The starting design is a 90-residue minibinder that sits with two helices against a GNAT family acetyltransferase from Halalkaliarchaeum. Nothing here is measured in a lab: structures and outcomes alike are computed predictions.

Target: MIIRRALPADLLGIVRVFDGAALETDVERLRRRLRDDPPRAFVAAAARTDPSPESSADRVVGALVLSDRPASSPGEVEIEQVAVRRRRRGRGIGRALVEAACSFAIEHAPPGATPVVTARFDRTARPFYEACGFEIVEDPTLESAEGSRGERLRARRRADAG

Starting design: DEDEDDEDSPLPEEVEKEWDQMTKDFLKKYKKQWKKRSKKLSKKERKEFIEGKADDLDDLMDNLDDRGPANMPKNRRRRIRRRMLRIVKQ

Computed backbone of the complex, before any changes:
Amino acid sequence: MIIRRALPADLLGIVRVFDGAALETDVERLRRRLRDDPPRAFVAAAARTDPSPESSADRVVGALVLSDRPASSPGEVEIEQVAVRRRRRGRGIGRALVEAACSFAIEHAPPGATPVVTARFDRTARPFYEACGFEIVEDPTLESAEGSRGERLRARRRADAG
Amino acid sequence: DEDEDDEDSPLPEEVEKEWDQMTKDFLKKYKKQWKKRSKKLSKKERKEFIEGKADDLDDLMDNLDDRGPANMPKNRRRRIRRRMLRIVKQ
């Protein structure tokens, strides 16, 4: 299994991963991120392990897409979505995708800026992000402090933490 | 279509009602998401996506099964799969 920058050819594989995770996917926004230089997305691609291989094409088993919204501060990068195929979970693939996003933030931070990765997610994803070293940052206008359904938690992590 | 249903054990009526509601909500959400997604795919992309769909359906049904009140009956799983395939092939 290899973690790499996504390519335009990965579009359908990424859509399939997100579809399997019941996540909404804006295909046109995804297509734009795949065409950026560098692309604002990462994939976990499974190497072929079948003794009778029929294809040399990588199979996408996980994906992480970065937000195309303007950063709140220099050096900040936001994860928009991350998912791993259900049968591949529990193997550190999601964490490896997050580490790739952290490396991206480090590479692209302006001089003097602290590279930071942020994410917004519903409460069911909280254990995943906390396990990846994120800290919850409450937003009074958007936070679940009011108990509102559909409101997302916000979290951040220094990309070079570690 | 009905020829494999004799393998399921009966579930309490309340549990079946919960499965019915969860199934309706799941399929409604899936159909809405597919309609939005398919408008943004080319004809070639839609064909390729449909051809590779089997693994995605299993993942989705496993996720639904995990949230359910009991193990999903095999006949319900088959019905959901057929409905999802019908949705994407329209």

The binder's first helix and the following loop meet target V15, D19, V27 and R31. Its second helix runs from target L12 and R16, across G20 and A22, to R85, R86 and R87, which pair with binder aspartates. Each variant is built on the best design so far and compared with it.

The first variant is N to E at position 63, where the asparagine hydrogen-bonds to the backbone of target G20. If this replacement is made, the binder is predicted to bind worse, and it is dropped. No reliable bound structure emerges. A carboxylate cannot donate a hydrogen bond as the amide can, which may matter in this design.

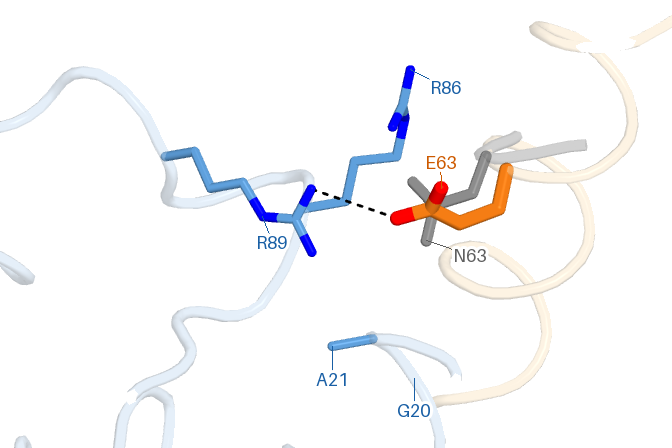
N to E at position 63, with the old side chain gray, the new one orange, and target G20, A21, R86 and R89 blue. Each close-up shows one of several predicted models, with close polar atoms joined by dashes; some don't hold up in repeat predictions, and the text doesn't count them.

Next come D to E at position 56 and N to D at position 63. Binder D56 rests on target R16 and pairs with R85, while N63 bonds to target G20. The pair seems to diminish predicted affinity and is set aside. The binder's placement is uncertain, and neither replacement can be blamed alone.

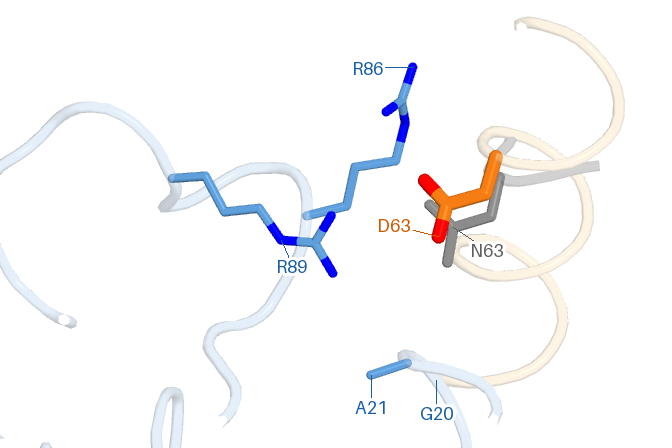
N to D at position 63, laid onto the earlier design's pose, with target G20, A21, R86 and R89.

L to A at position 60 shortens a side chain lying over target D19, G20 and A22. For this binder, it hinders predicted binding, so leucine stays. The new contacts cannot be read with confidence, but alanine is probably too small to cover this patch.

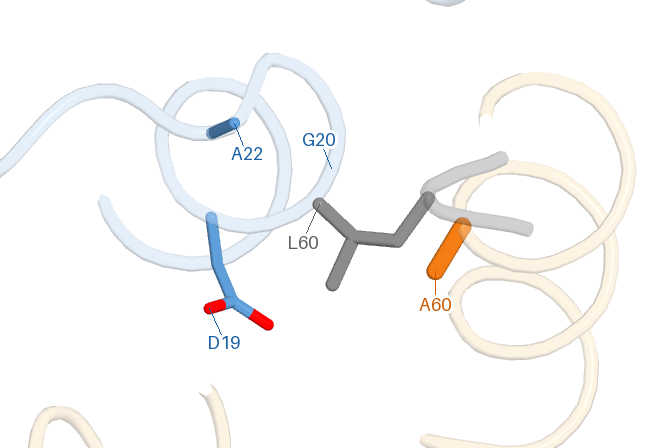
L to A at position 60, with target D19, G20 and A22.

E to V at position 45 changes a residue that leans on target L12 and forms a salt bridge with R31. With valine, the binder is expected to bind worse, and glutamate is retained. There is no dependable pose, though losing the charge partner for R31 is a plausible cause.

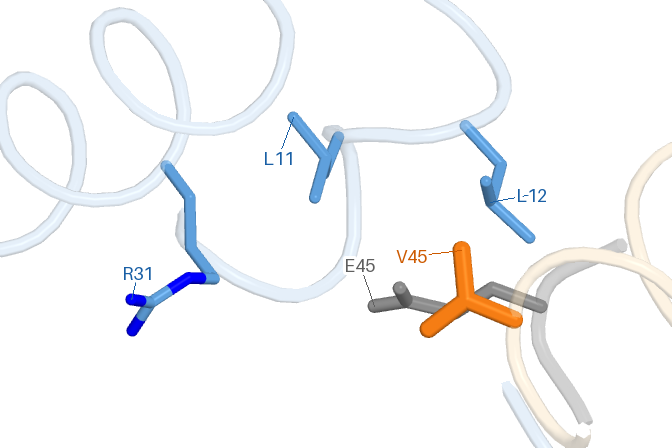
E to V at position 45, with target L11, L12 and R31.

K to R at position 53 comes with D to N at position 59. The lysine pairs with target D19, and the aspartate touches target G20 and R86 and pairs with R85. The combination appears to lower modelled affinity and is dropped. Removing a negative charge beside arginines may be costly, but the structure is uncertain and the two effects cannot be separated.

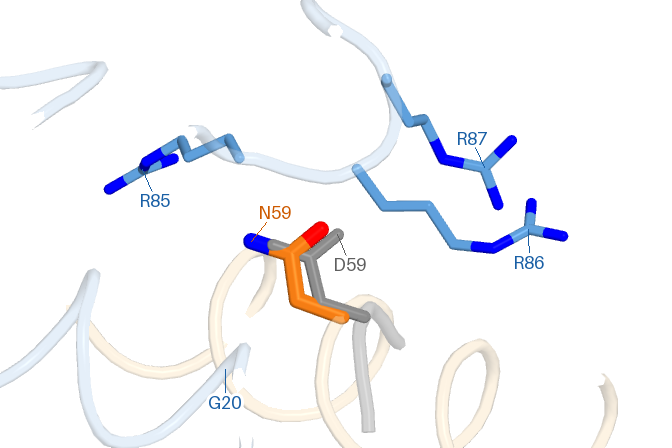
D to N at position 59, with target G20, R85, R86 and R87.

E to D at position 48 shortens a residue that touches target L12 and has a backbone hydrogen bond with R16. Here the replacement hinders computed binding and is not kept. No trustworthy pose results. Since the charge is unchanged, reduced reach toward L12 is a reasonable guess.

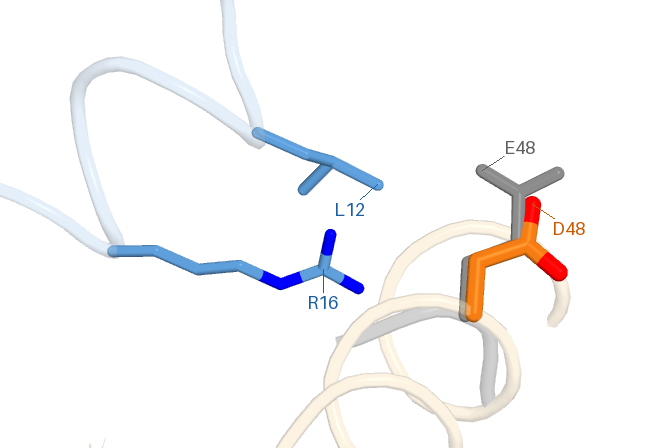
E to D at position 48, with target L12 and R16.

Another variant combines E to Y at position 48, D to S at position 62 and N to E at position 63. On the target, the glutamate meets L12 and R16, the aspartate pairs with R86 and R87, and the asparagine bonds to G20. If all three are made, predicted binding is worse, so the starting design stands. The complex is too uncertain to explain why, although the replacement at 63 is also unfavorable alone in this background.

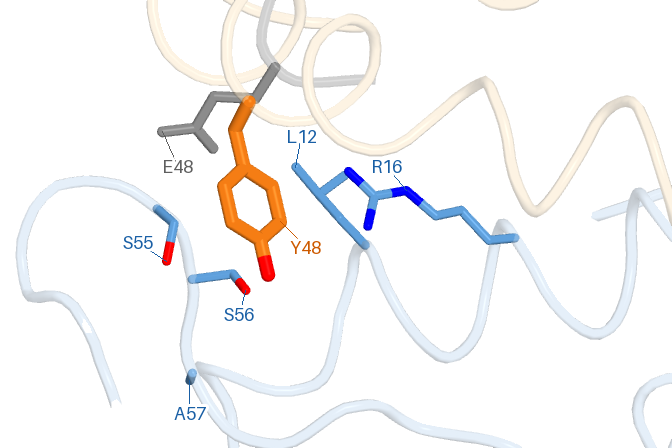
E to Y at position 48, with target L12, R16, S55, S56 and A57.

R to K at position 37 alters a first-helix residue that lies against target V15 and D19 and forms a salt bridge with the latter. It seems to enhance predicted affinity and is carried forward. Lysine keeps the bridge and the V15 contact and also touches target V27. Elsewhere, binder Y30 gains a hydrogen bond to target D19, and binder D59 loses its bridge to target R85. The slimmer side chain may fit better between the two valines.

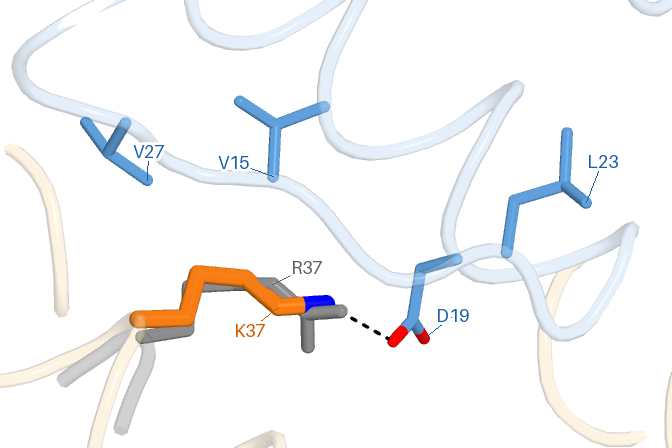
R to K at position 37, with target V15, D19, L23 and V27.

E to Y at position 48 is now paired with G to H at position 52. The glutamate meets target L12 and R16, and the glycine only grazes R16. For this binder, the pair is about neutral for predicted binding and is not adopted. Both rings lie against target R16, and the tyrosine also touches target L12 and hydrogen-bonds to R16 and D58. Binder D56 gains a bridge to R16, but binder Y30 and D59 lose contacts with target D19 and G20, respectively. Gains and losses may cancel.

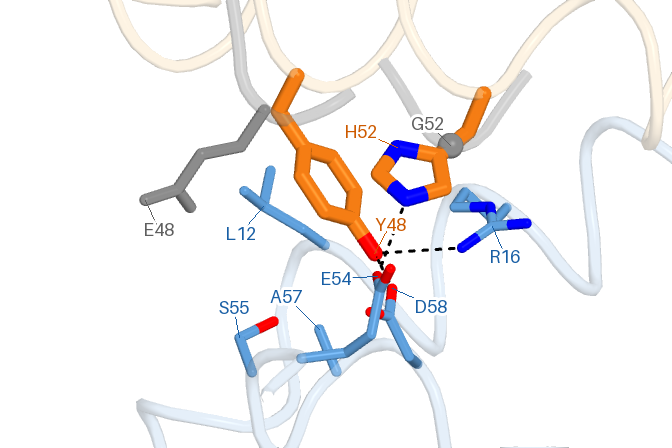
E to Y at position 48 and G to H at position 52, with target L12, R16, A57 and D58.

F to L at position 49 comes with D to E at position 58. The phenylalanine covers target V15, R16 and D19, and binder D58 pairs with target R87. With both made, the binder is predicted to bind better, giving a new best design so far. Leucine still touches V15 and R16, while E58 has no lasting partner. Target R85 gains a backbone hydrogen bond with binder D55 and a bridge with D59, though binder Y30, Q33 and D56 lose contacts. The helix may settle differently, but neither replacement can take sole credit.

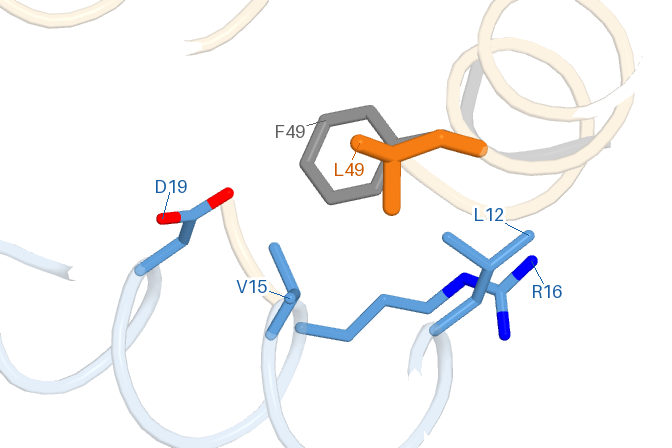
F to L at position 49, with target L12, V15, R16 and D19.

L to A at position 60 is tried in this background, where the leucine still covers target D19, G20 and A22. It seems to diminish predicted affinity greatly and is rejected. Alanine only brushes D19 and G20. Binder D55 and D59 lose contacts with target R85 and R86, although binder D56 regains its contact with target R16. Because target G20 and A22 have so little side chain, the binder probably has to supply the bulk.

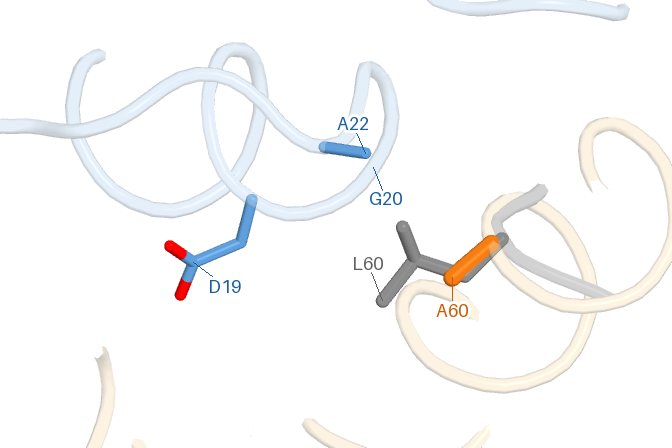
L to A at position 60, beside target D19, G20 and A22.

G to H at position 52 is then made alone, at a glycine that hardly reaches target R16. In this design it helps predicted binding and is kept. Histidine rests on R16, binder D56 forms a bridge to that arginine, and binder L49 reaches target L12. Binder E48 loses its backbone bond to R16, and D55 lets go of target R85. The ring likely fills space that glycine leaves empty, and replacing glycine may also steady the helix.

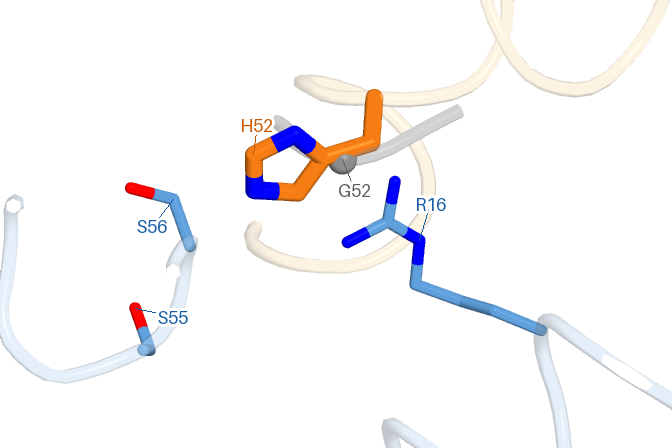
G to H at position 52, with target R16, S55 and S56.

The next variant joins E to Y at position 48 with N to E at position 63. Here the glutamate touches target L12, and the asparagine hydrogen-bonds to target R86 and the G20 backbone. If both are made, the binder is expected to bind better, and both carry forward. Y48 lies against target L12, R16 and A57 and hydrogen-bonds to target R16 and D58. E63 touches target A21 and bridges to R86 and R89, while binder D59 leaves target G20. Neither replacement is part of an earlier gain, so their value probably depends on the surrounding design, and their separate shares are unknown.

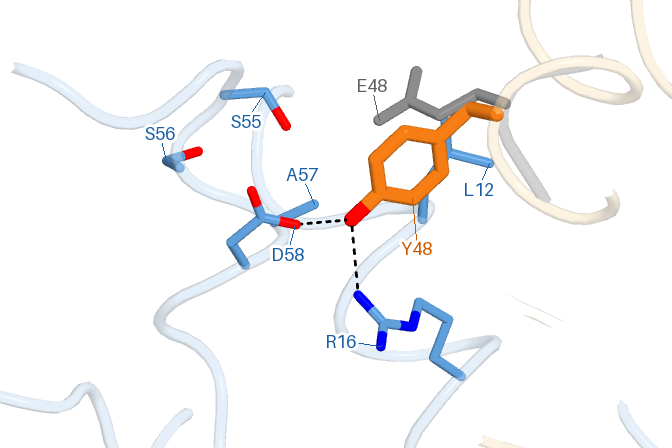
E to Y at position 48, with target L12, R16, A57 and D58.

Q to Y at position 33 accompanies L to Y at position 41. The glutamine touches and hydrogen-bonds to target E24, and the loop leucine rests on target V27. Together they appear to cut modelled affinity sharply and are discarded. Y33 bonds to target D19 and the L23 backbone, and Y41 spreads over target L12, V15 and V27. However, binder K37 loses target V27, and Y48 loses target A57 and D58. The added bulk may displace contacts worth more than those it creates.

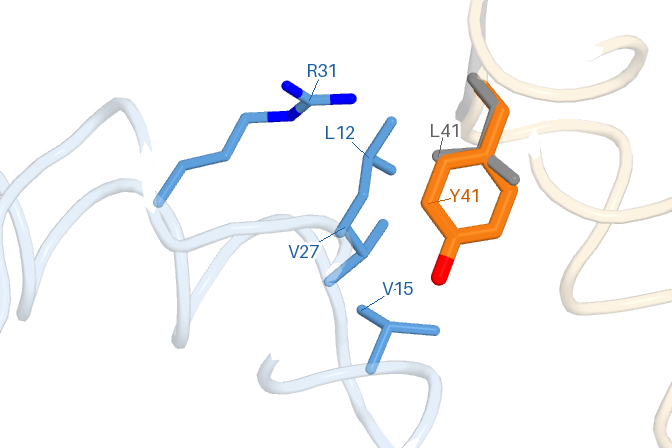
L to Y at position 41, with target L12, V15, V27 and R31.

K to A at position 40 trims a residue that touches target V27 and E28 and has a backbone hydrogen bond to R31. For this binder, the replacement is predicted to be roughly binding-neutral, and lysine remains. Alanine makes the same contacts, which suggests that the charged tip contributes little.

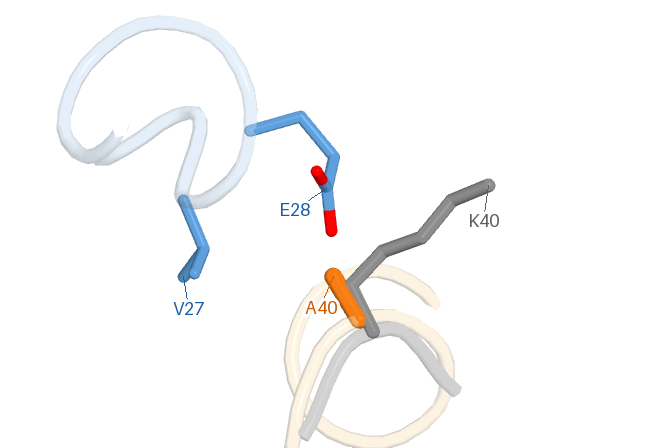
K to A at position 40, with target V27 and E28.

E to Y at position 45 puts a ring where glutamate touches target L12 and pairs with R31. With tyrosine, the binder is predicted to bind far worse, so glutamate stays. No reliable pose shows the new contacts. Like valine, tyrosine lacks the negative charge, and its size may add crowding.

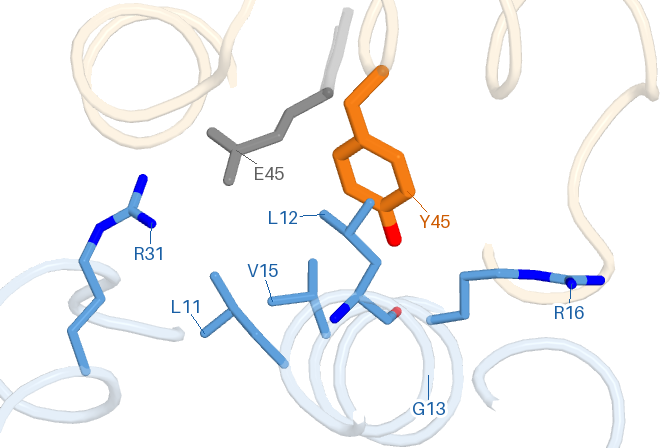
E to Y at position 45, laid onto the earlier design's pose, with target L11, L12, V15, R16 and R31.

L to I at position 41, D to M at position 59 and L to F at position 60 are made together. Binder L41 rests on target V27, D59 touches target R86 and pairs with R87, and L60 sits on target A22. The set seems to diminish computed affinity greatly and is dropped. Isoleucine only skims target V27 and R31, and methionine keeps R86 but loses the bridge. Phenylalanine keeps A22 and adds a backbone bond to target G20, while binder R67 bonds to the backbone of target A21. The lost charge pair and looser loop contact may outweigh these gains, but no single cause is isolated.

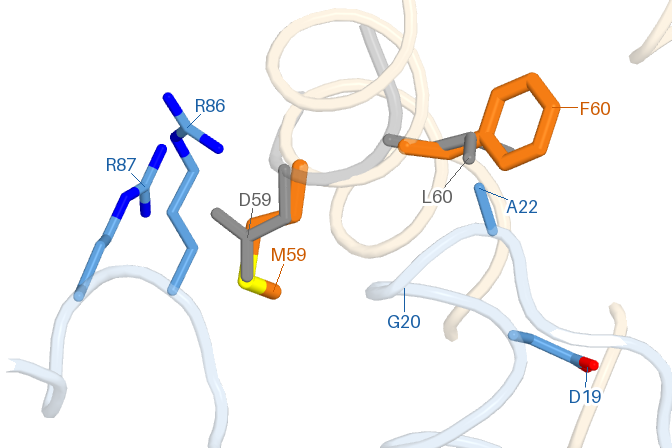
L to F at position 60 and D to M at position 59, with target D19, G20, A22, R86 and R87.

Y to Q at position 30, M to I at position 61 and D to S at position 62 form another variant. Only the aspartate has steady target contact, lying against R86 and pairing with it. For this binder, the combination helps predicted binding and is kept. Serine still touches R86, Q30 and I61 make no lasting contact, and binder K53 loses its bridge to target D19. The contacts do not explain the gain.

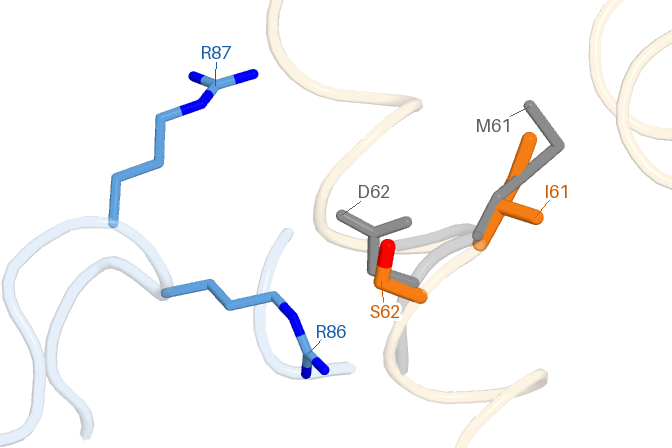
D to S at position 62 and M to I at position 61, with target R86 and R87.

This variant is the best overall, with a confidently modelled interface and predicted binding far better than the starting design's. Its new residues are Q30, K37, Y48, L49, H52, E58, I61, S62 and E63.

Final design: DEDEDDEDSPLPEEVEKEWDQMTKDFLKKQKKQWKKKSKKLSKKERKYLIEHKADDLEDLISELDDRGPANMPKNRRRRIRRRMLRIVKQ

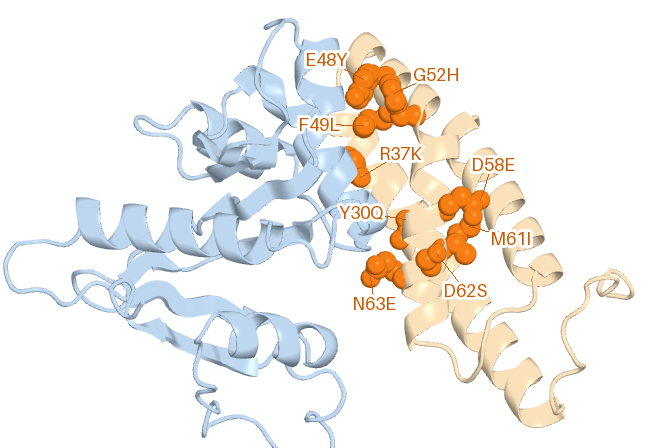
The whole final complex, with the target pale blue, the binder pale orange, and side chains that differ from the start as orange spheres.

The predictions favor a binder that surrounds target R16 and covers the nonpolar patch of L12, V15 and V27. That means lysine at 37 to reach both target D19 and V27, histidine rather than glycine at 52, and aspartate at 56 to pair with R16. Tyrosine at 48 and leucine at 49 complete this surface, though each is supported only in combination. Leucine at 41 rests on target V27, and position 40 tolerates alanine.

They also favor glutamate at 45 opposite target R31, leucine at 60 over target A22, and acidic residues at 59, 63 and 66 facing target R86, R87 and R89. Glutamate at 63 is favored only in the later background alongside Y48, and position 62 need not be acidic there. The clearest things to avoid are alanine at 60, valine or tyrosine at 45, and aspartate at 48. Paired tyrosines at 33 and 41, and the combinations that remove the charge at 59, are also predicted to weaken binding.